Designing an antibody Fv against an arthropod collagen alpha-1(XI) chain-like protein

The target is a collagen alpha-1(XI) chain-like protein from Arthropoda: MPYDAVYVYCNMSSGGETCVFPDIHSSQMPNIPWRKEGDKTDWYSNLRGGFKITYETVGPVQMNFLRLLSQNGYQNFTYTCINSAAWFNAKSNSYDMAVKFMGENSIQFSSEQGSPKVDVLVDGCKTRKSKSETVFEIRTNKLDSLPLTDFYPIDYGLPHQAFGFEVGPVCFK

The starting Fv, with each chain numbered sequentially: VH: EVKLLESGPGLVAPSESLSITCTISGFPARYYRFSWIRQPPGKGLEWLGVILASGLAFFNSLFKSRLSITRDNSKSQVFLEMDSLQTDDTAMYYCAKDIIGLGMEYWGQGTSVTVSS VL: EIVMTQSPKFMSTSIGDRVNITCKATQNIYNFVTWYQQKPGQSPQALIFLASYRDTGVPARFTGSGSGTDFTLTINNVKSEDLADYFCLQVNQYPYTFGSGTKLEIK

Computed backbone of the complex, before any changes:
Amino acid sequence: MPYDAVYVYCNMSSGGETCVFPDIHSSQMPNIPWRKEGDKTDWYSNLRGGFKITYETVGPVQMNFLRLLSQNGYQNFTYTCINSAAWFNAKSNSYDMAVKFMGENSIQFSSEQGSPKVDVLVDGCKTRKSKSETVFEIRTNKLDSLPLTDFYPIDYGLPHQAFGFEVGPVCFK
Amino acid sequence: EVKLLESGPGLVAPSESLSITCTISGFPARYYRFSWIRQPPGKGLEWLGVILASGLAFFNSLFKSRLSITRDNSKSQVFLEMDSLQTDDTAMYYCAKDIIGLGMEYWGQGTSVTVSS
Amino acid sequence: EIVMTQSPKFMSTSIGDRVNITCKATQNIYNFVTWYQQKPGQSPQALIFLASYRDTGVPARFTGSGSGTDFTLTINNVKSEDLADYFCLQVNQYPYTFGSGTKLEIK
């Protein structure tokens, strides 16, 4: 049984950080031409075929011990896209299509003023053209806001659009 | 400019190990996935495995315990190691930038490996 | 493992012709197929992803179609530079698997 595949490469490489991988079945999704129900957007976990991102290999008690032993945390999230903006919308010169993230304790991360910070390391999806990817990083000292459990895609539903994702490990240091 | 460059030993004796380095330039390698693919002479393409940005790797079950894929983000390098080579492991070996659900986006030029006495 | 059965293995055609290359999967892979072109002495280059989306810079004469288990790459108005091997790839699940390839030659 491949039980060990879920966190075989917990990253201990530098500085004593400890990383927890998301459960493999919730860690990624290839590009899908997702549909809107009733012309409305929704959280990814509420889409037909969507799911929450889970971390059951560690459990909530062990996860909380990692937070308590650490000062900072971060997690990367990659949005893959076909004709789908993830953050900046270059056509409208705005963030009207920017995805939102859900962390623990119902804490959200968005492009809105006053939101907890979202770093966009690469924004390839901004042109809404052929295939690309946008790489997000959530870095915070509010450790009870991690890990990420869901996201809210905006720019989907048209026949030529698709998105997917890959969730990185949550790392505490 | 995006570039992936494979560097390997060229010739390997049977039963020995193969080590190939993929050096990435023109984009920050640490954010991306990379696949390894090989092409035996006159034959088709075989996917060997992929390494994620996190360092987690998935392998083609046909190659199972013979493969190791690792990365060093500080050097923008990805590594393929294969044990117990036989003559039918002779192939062109490629690394490629991978996008989940789309496959390989940018390929290196490949490096030729011959397994011969 | 998903087997991708690609046909034909070899095709000889004339400039201006229309060419169809097919791949059949052993199970439903939705639209998770990417088509590659490999010109002599070169590494593969992506043409079509998700069965029907042309990659940036790919001429409009290349089109992809199909879903489920049956997929087709169509080359309209074949040109001399289309001399190459063509491969499909399924990316629905690990391990990723290629079709056996189609060698296209120009008469």

Every statement here about binding rests on a prediction of the interface, so structures and outcomes alike are computed rather than measured.

What does heavy-chain F58G do? It removes an aromatic ring from CDR-H2, whose contacts are unknown because the starting design has no reliable placement on the target.

Result: The design ranks worse than the start, which remains the working design. Its placement is also uncertain, so no contact explains the drop.

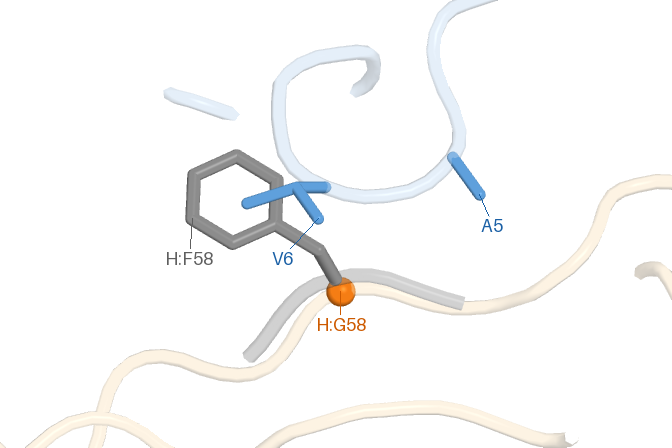
Heavy-chain F58G near target A5 and V6, with the earlier binder laid onto the new pose, the old side chain gray, the new one orange and target residues blue. Dashes in these pictures mark polar contacts in a single prediction; the discussion ignores those that don't recur across predictions.

How does heavy-chain Y31D fare, trading a CDR-H1 tyrosine with no known partners for a short acidic side chain?

Result: The substitution is predicted to weaken binding. No dependable pose emerges to show whether the lost ring or the added charge matters.

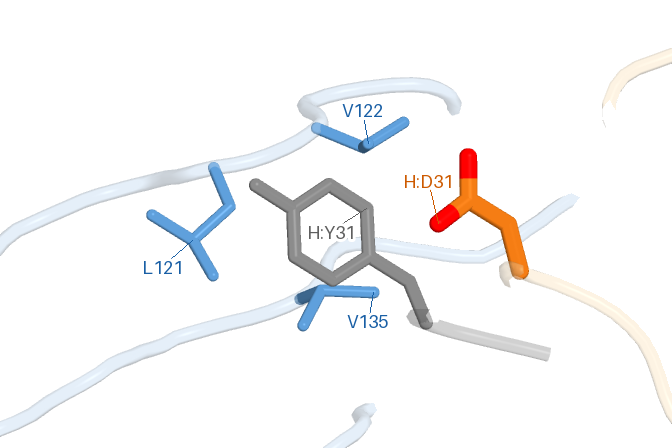
Heavy-chain Y31D with target L121, V122 and V135.

What if CDR-H1 loses a positive charge through heavy-chain R33Q? The arginine's contacts are likewise undefined.

Result: This design scores below the working design. Its position on the target stays unresolved, and the arginine is retained.

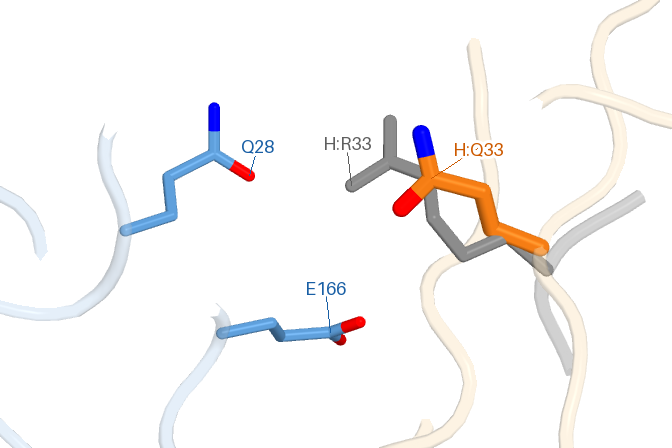
Heavy-chain R33Q with target Q28 and E166.

What comes of pairing heavy-chain Y32P with light-chain L50F? One restricts the CDR-H1 backbone and the other enlarges a CDR-L2 side chain, both at positions without established contacts.

Result: Predicted affinity decreases. With the substitutions made together and no trustworthy structure, neither can be singled out.

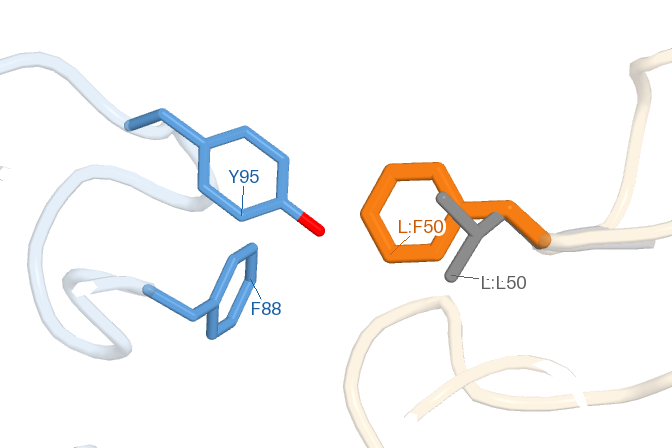
Light-chain L50F near target F88 and Y95, with the earlier binder laid onto the new pose.

How does CDR-H3 respond to heavy-chain G101T, which puts a branched polar residue in place of a flexible glycine of unknown surroundings?

Result: The substitution is predicted to be harmful. Threonine may constrain the loop awkwardly, but the modelled complex is too uncertain to tell.

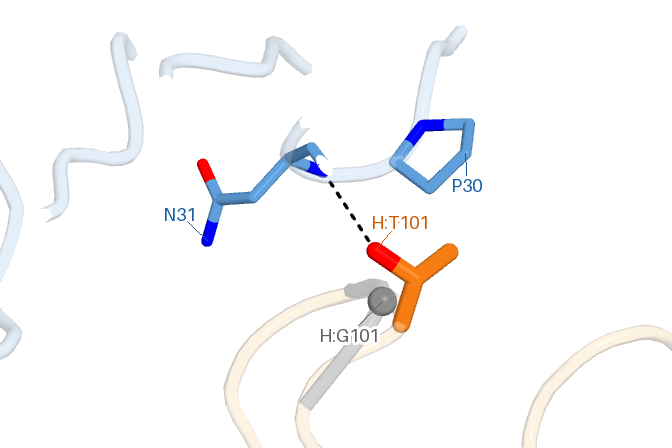
Heavy-chain G101T with target P30 and N31.

What happens with heavy-chain L56S/L102Y? A CDR-H2 leucine becomes small and polar while a CDR-H3 leucine becomes aromatic, and neither has known partners.

Result: The pair ranks worse and is set aside. There is still no settled interface from which to read a cause.

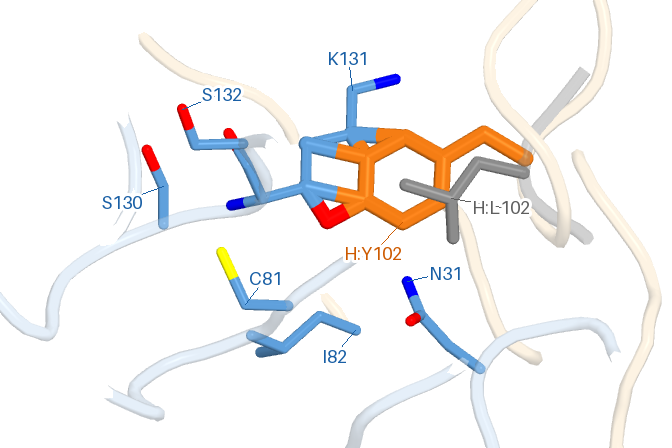
Heavy-chain L102Y with target N31, I82, S130 and K131.

What does heavy-chain I100Y do? It exchanges a CDR-H3 isoleucine, also without defined contacts, for a ring bearing a hydroxyl.

Result: The design ranks far better and becomes the working design. The Fv now takes a well-defined position, with heavy-chain Y100 lying against target loop residues Q28, M29 and P30. Aromatic rings often sit well against proline, and this broad side chain probably anchors CDR-H3 in a way isoleucine cannot.

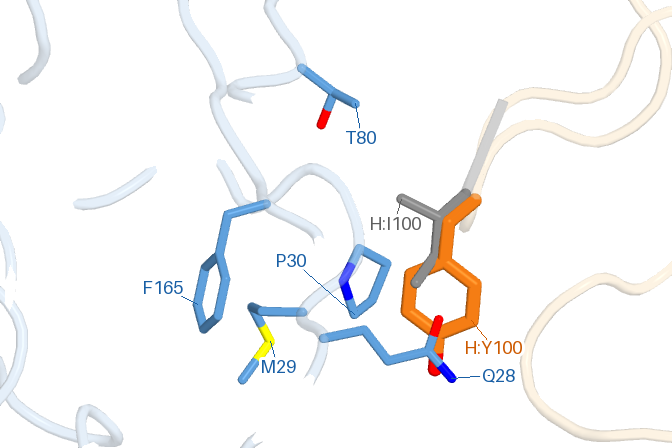
Heavy-chain I100Y with target Q28, M29, P30, T80 and F165.

What is the effect of removing a hydroxyl through heavy-chain Y32F? In the working design, this CDR-H1 tyrosine rests against target E133.

Result: Predicted affinity increases, and the substitution joins heavy-chain I100Y in the working design. The phenylalanine keeps the contact with target E133 and also meets V122 and V135, strand residues that plausibly prefer a less polar ring.

The interface also shifts elsewhere, which may contribute. Hydrogen bonds form from heavy-chain Y100 to target Q28 and from light-chain T56 to target S130. Those from light-chain Y53 to the target P159 backbone and from the light-chain R54 backbone to target S130 disappear, and heavy-chain L52 leaves target E166.

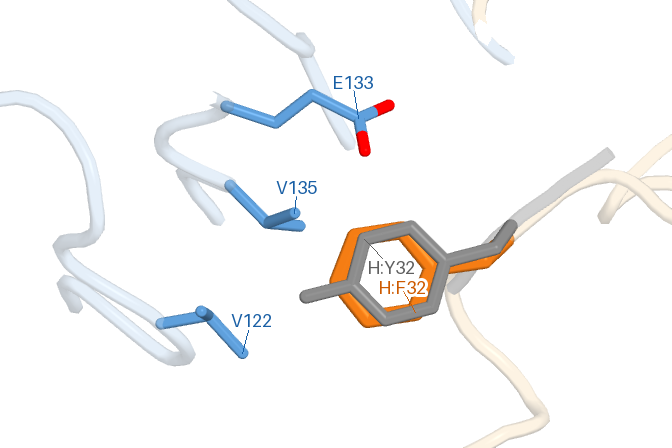
Heavy-chain Y32F with target V122, E133 and V135.

How do heavy-chain Y31N and light-chain F49W fare together? The tyrosine covers target L121, V122 and V135, while the framework phenylalanine lies along target K131.

Result: The design scores far below the working design and can no longer be placed reliably. Asparagine may leave the hydrophobic patch uncovered, or tryptophan may crowd the lysine, and the pairing cannot separate these effects.

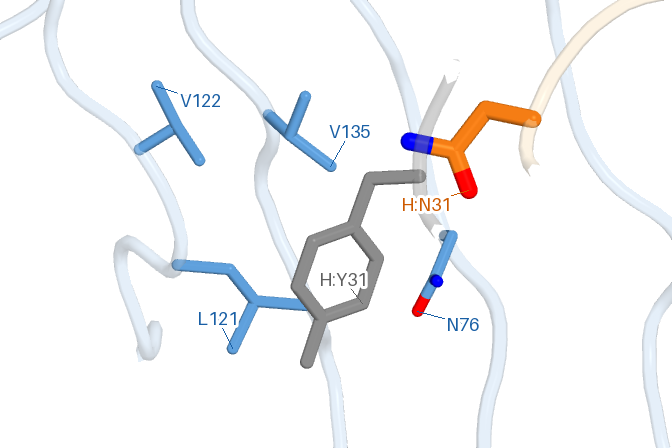
Heavy-chain Y31N with target N76, L121, V122 and V135.

What follows from heavy-chain F32W/S54D? The phenylalanine touches target V122, E133 and V135, and the CDR-H2 serine sits against target F21.

Result: The pair is predicted to weaken binding greatly, and the pose becomes uncertain. The larger ring may not fit, and a carboxylate may be poorly tolerated beside the nonpolar target F21. Either or both could be responsible.

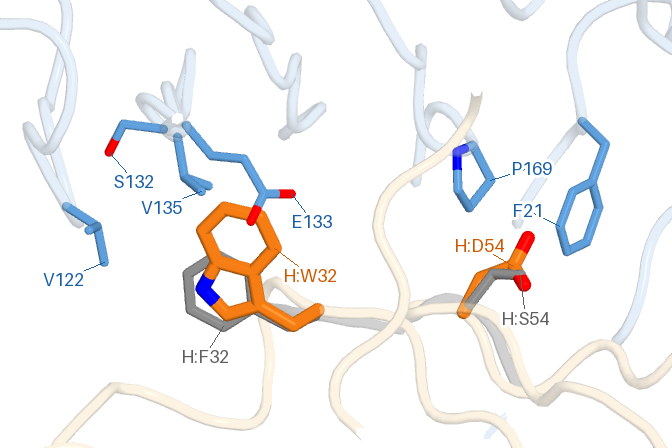
Heavy-chain F32W/S54D laid onto the earlier design's pose, with target F21, V122, E133 and V135.

What about heavy-chain Y100D with light-chain L50I? The tyrosine contacts target P2, Q28, M29 and P30 and hydrogen-bonds to Q28, while the leucine meets target I82.

Result: Predicted affinity decreases sharply, leaving no dependable pose. Losing the tyrosine is the likelier cause, given its effect when introduced alone, though the light-chain substitution may contribute.

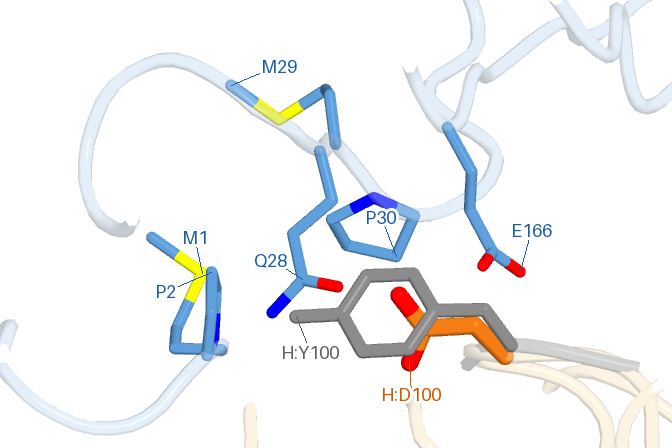
Heavy-chain Y100D laid onto the earlier design's pose, with target P2, Q28, M29, P30 and E166.

What does a small polar side chain do in heavy-chain G101S? The glycine only grazes target P30.

Result: The design ranks about level with the working design, which keeps its glycine. Serine settles against target P30 and hydrogen-bonds to both the backbone and side chain of target N31, while heavy-chain I99 reaches target K131. The new bonds may only repay the cost of stripping water from these polar groups.

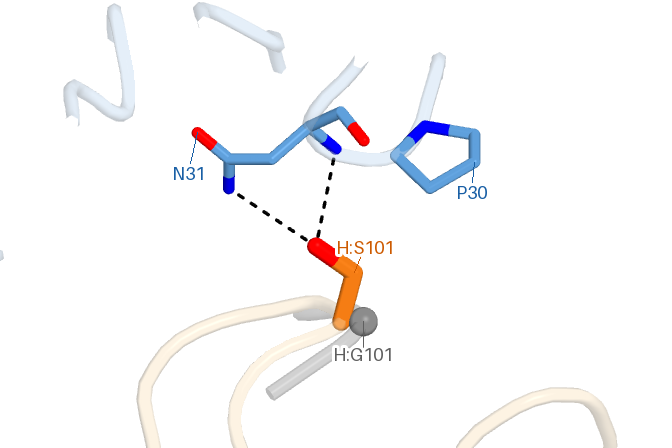
Heavy-chain G101S with target P30 and N31.

What happens when heavy-chain L102A trims the CDR-H3 leucine that leans on target K131?

Result: This design ranks far worse, and its placement becomes unreliable. Lysine has a long hydrocarbon stem beneath its charge, and alanine is probably too short to cover it or to support the loop there.

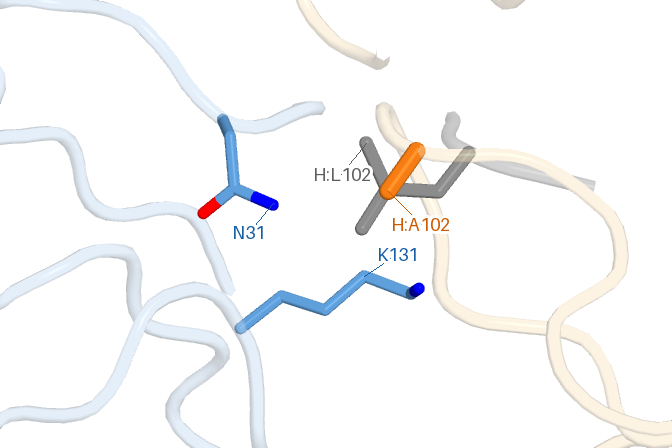
Heavy-chain L102A with target N31 and K131.

How does light-chain Y53F/Y94R compare? Y53 in CDR-L2 touches target I82 and H160, whereas Y94 in CDR-L3 has no consistent target partner.

Result: The pair is predicted to be harmless but offers no clear gain, and it is not kept. Light-chain F53 holds on to target I82 and exchanges H160 for S130, while light-chain R94 just brushes target Q28. The preserved ring and the peripheral location of the arginine may explain the tolerance.

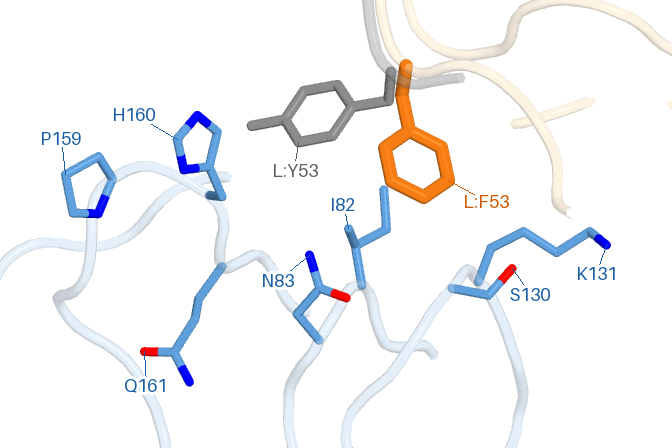
Light-chain Y53F with target I82, S130, P159 and H160.

What does heavy-chain G101S/L102V do? The glycine lightly touches target P30, and the neighbouring leucine lies against target K131.

Result: The pair scores above the working design and is carried forward. Serine again meets target P30 and hydrogen-bonds to the backbone and side chain of N31, while valine keeps the contact with target K131. Heavy-chain I99 gains target K131 and light-chain F49 gains target I82, although heavy-chain F32 loses target V135.

Since serine alone makes little difference, the gain appears to need valine, by itself or in concert with serine. Valine may let the loop sit more snugly than leucine while retaining nonpolar bulk that alanine lacks.

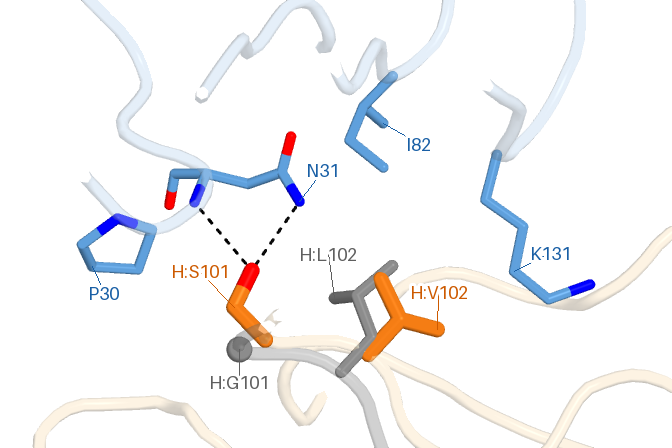
Heavy-chain G101S/L102V with target P30, N31, I82 and K131.

What if heavy-chain F32L puts an aliphatic side chain in place of the ring that now contacts target V122 and E133?

Result: The substitution is predicted to be very harmful. Leucine only skims target E133. Heavy-chain F27 picks up target V122 as heavy-chain Y31 loses it, and heavy-chain E105 gives up its salt bridge to target K131 along with its close approach to the like-charged E133. The flat ring seems to brace the surrounding interface in a way that hydrophobicity alone does not.

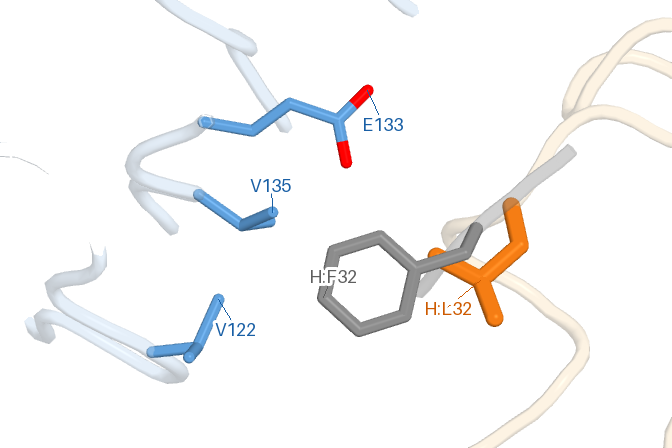
Heavy-chain F32L with target V122, E133 and V135.

How does CDR-H2 take heavy-chain L56P, at a leucine that rests on target F21?

Result: Predicted affinity is essentially unchanged, and the working design keeps leucine. Proline also touches target F21, suggesting that either nonpolar side chain can serve.

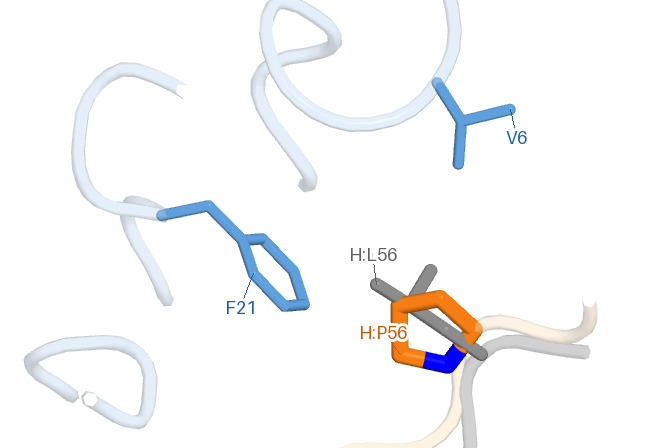
Heavy-chain L56P with target V6 and F21.

The best design overall carries heavy-chain Y32F/I100Y/G101S/L102V and an unchanged light chain. It ranks far better than the start and has a confidently predicted interface.

Its sequence: VH: EVKLLESGPGLVAPSESLSITCTISGFPARYFRFSWIRQPPGKGLEWLGVILASGLAFFNSLFKSRLSITRDNSKSQVFLEMDSLQTDDTAMYYCAKDIYSVGMEYWGQGTSVTVSS VL: EIVMTQSPKFMSTSIGDRVNITCKATQNIYNFVTWYQQKPGQSPQALIFLASYRDTGVPARFTGSGSGTDFTLTINNVKSEDLADYFCLQVNQYPYTFGSGTKLEIK

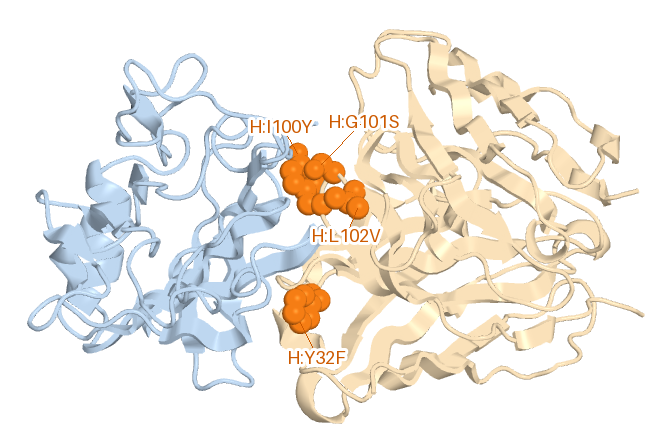
The whole final complex, with the target pale blue, the binder pale orange and side chains that differ from the start as orange spheres.

Against this target, the predictions favor aromatic rings at heavy-chain positions 100 and 32 most clearly. Tyrosine at 100 spans the target's Q28 to P30 loop and hydrogen-bonds to Q28, and phenylalanine at 32 sits over target V122 and E133. Beside it, heavy-chain Y31 covers target L121, V122 and V135. In CDR-H3, the favored pairing is a small polar serine at 101, facing target N31, with a compact hydrophobic valine at 102, against target K131.

Complementary charges surround these contacts in the model. Heavy-chain R33 pairs with target E166, heavy-chain K97 with target E133, and both heavy-chain E105 and light-chain D55 with target K131. Of these, only R33 is varied, and only in the starting design. Light-chain F49, L50 and Y53 add a largely nonpolar surface around target I82, while heavy-chain 56 and light-chain 53 and 94 show some room for variation.

The predictions argue against leucine at heavy-chain 32 and alanine at heavy-chain 102 and, in the starting background, against heavy-chain Y31D, R33Q, F58G and G101T. Tryptophan at heavy-chain 32 or light-chain 49, asparagine at heavy-chain 31 and aspartate at heavy-chain 54 or 100 also look risky, though each appears only alongside another substitution. What they favor is keeping the anchoring rings and charge pairs while adjusting the size of neighbouring side chains in small steps.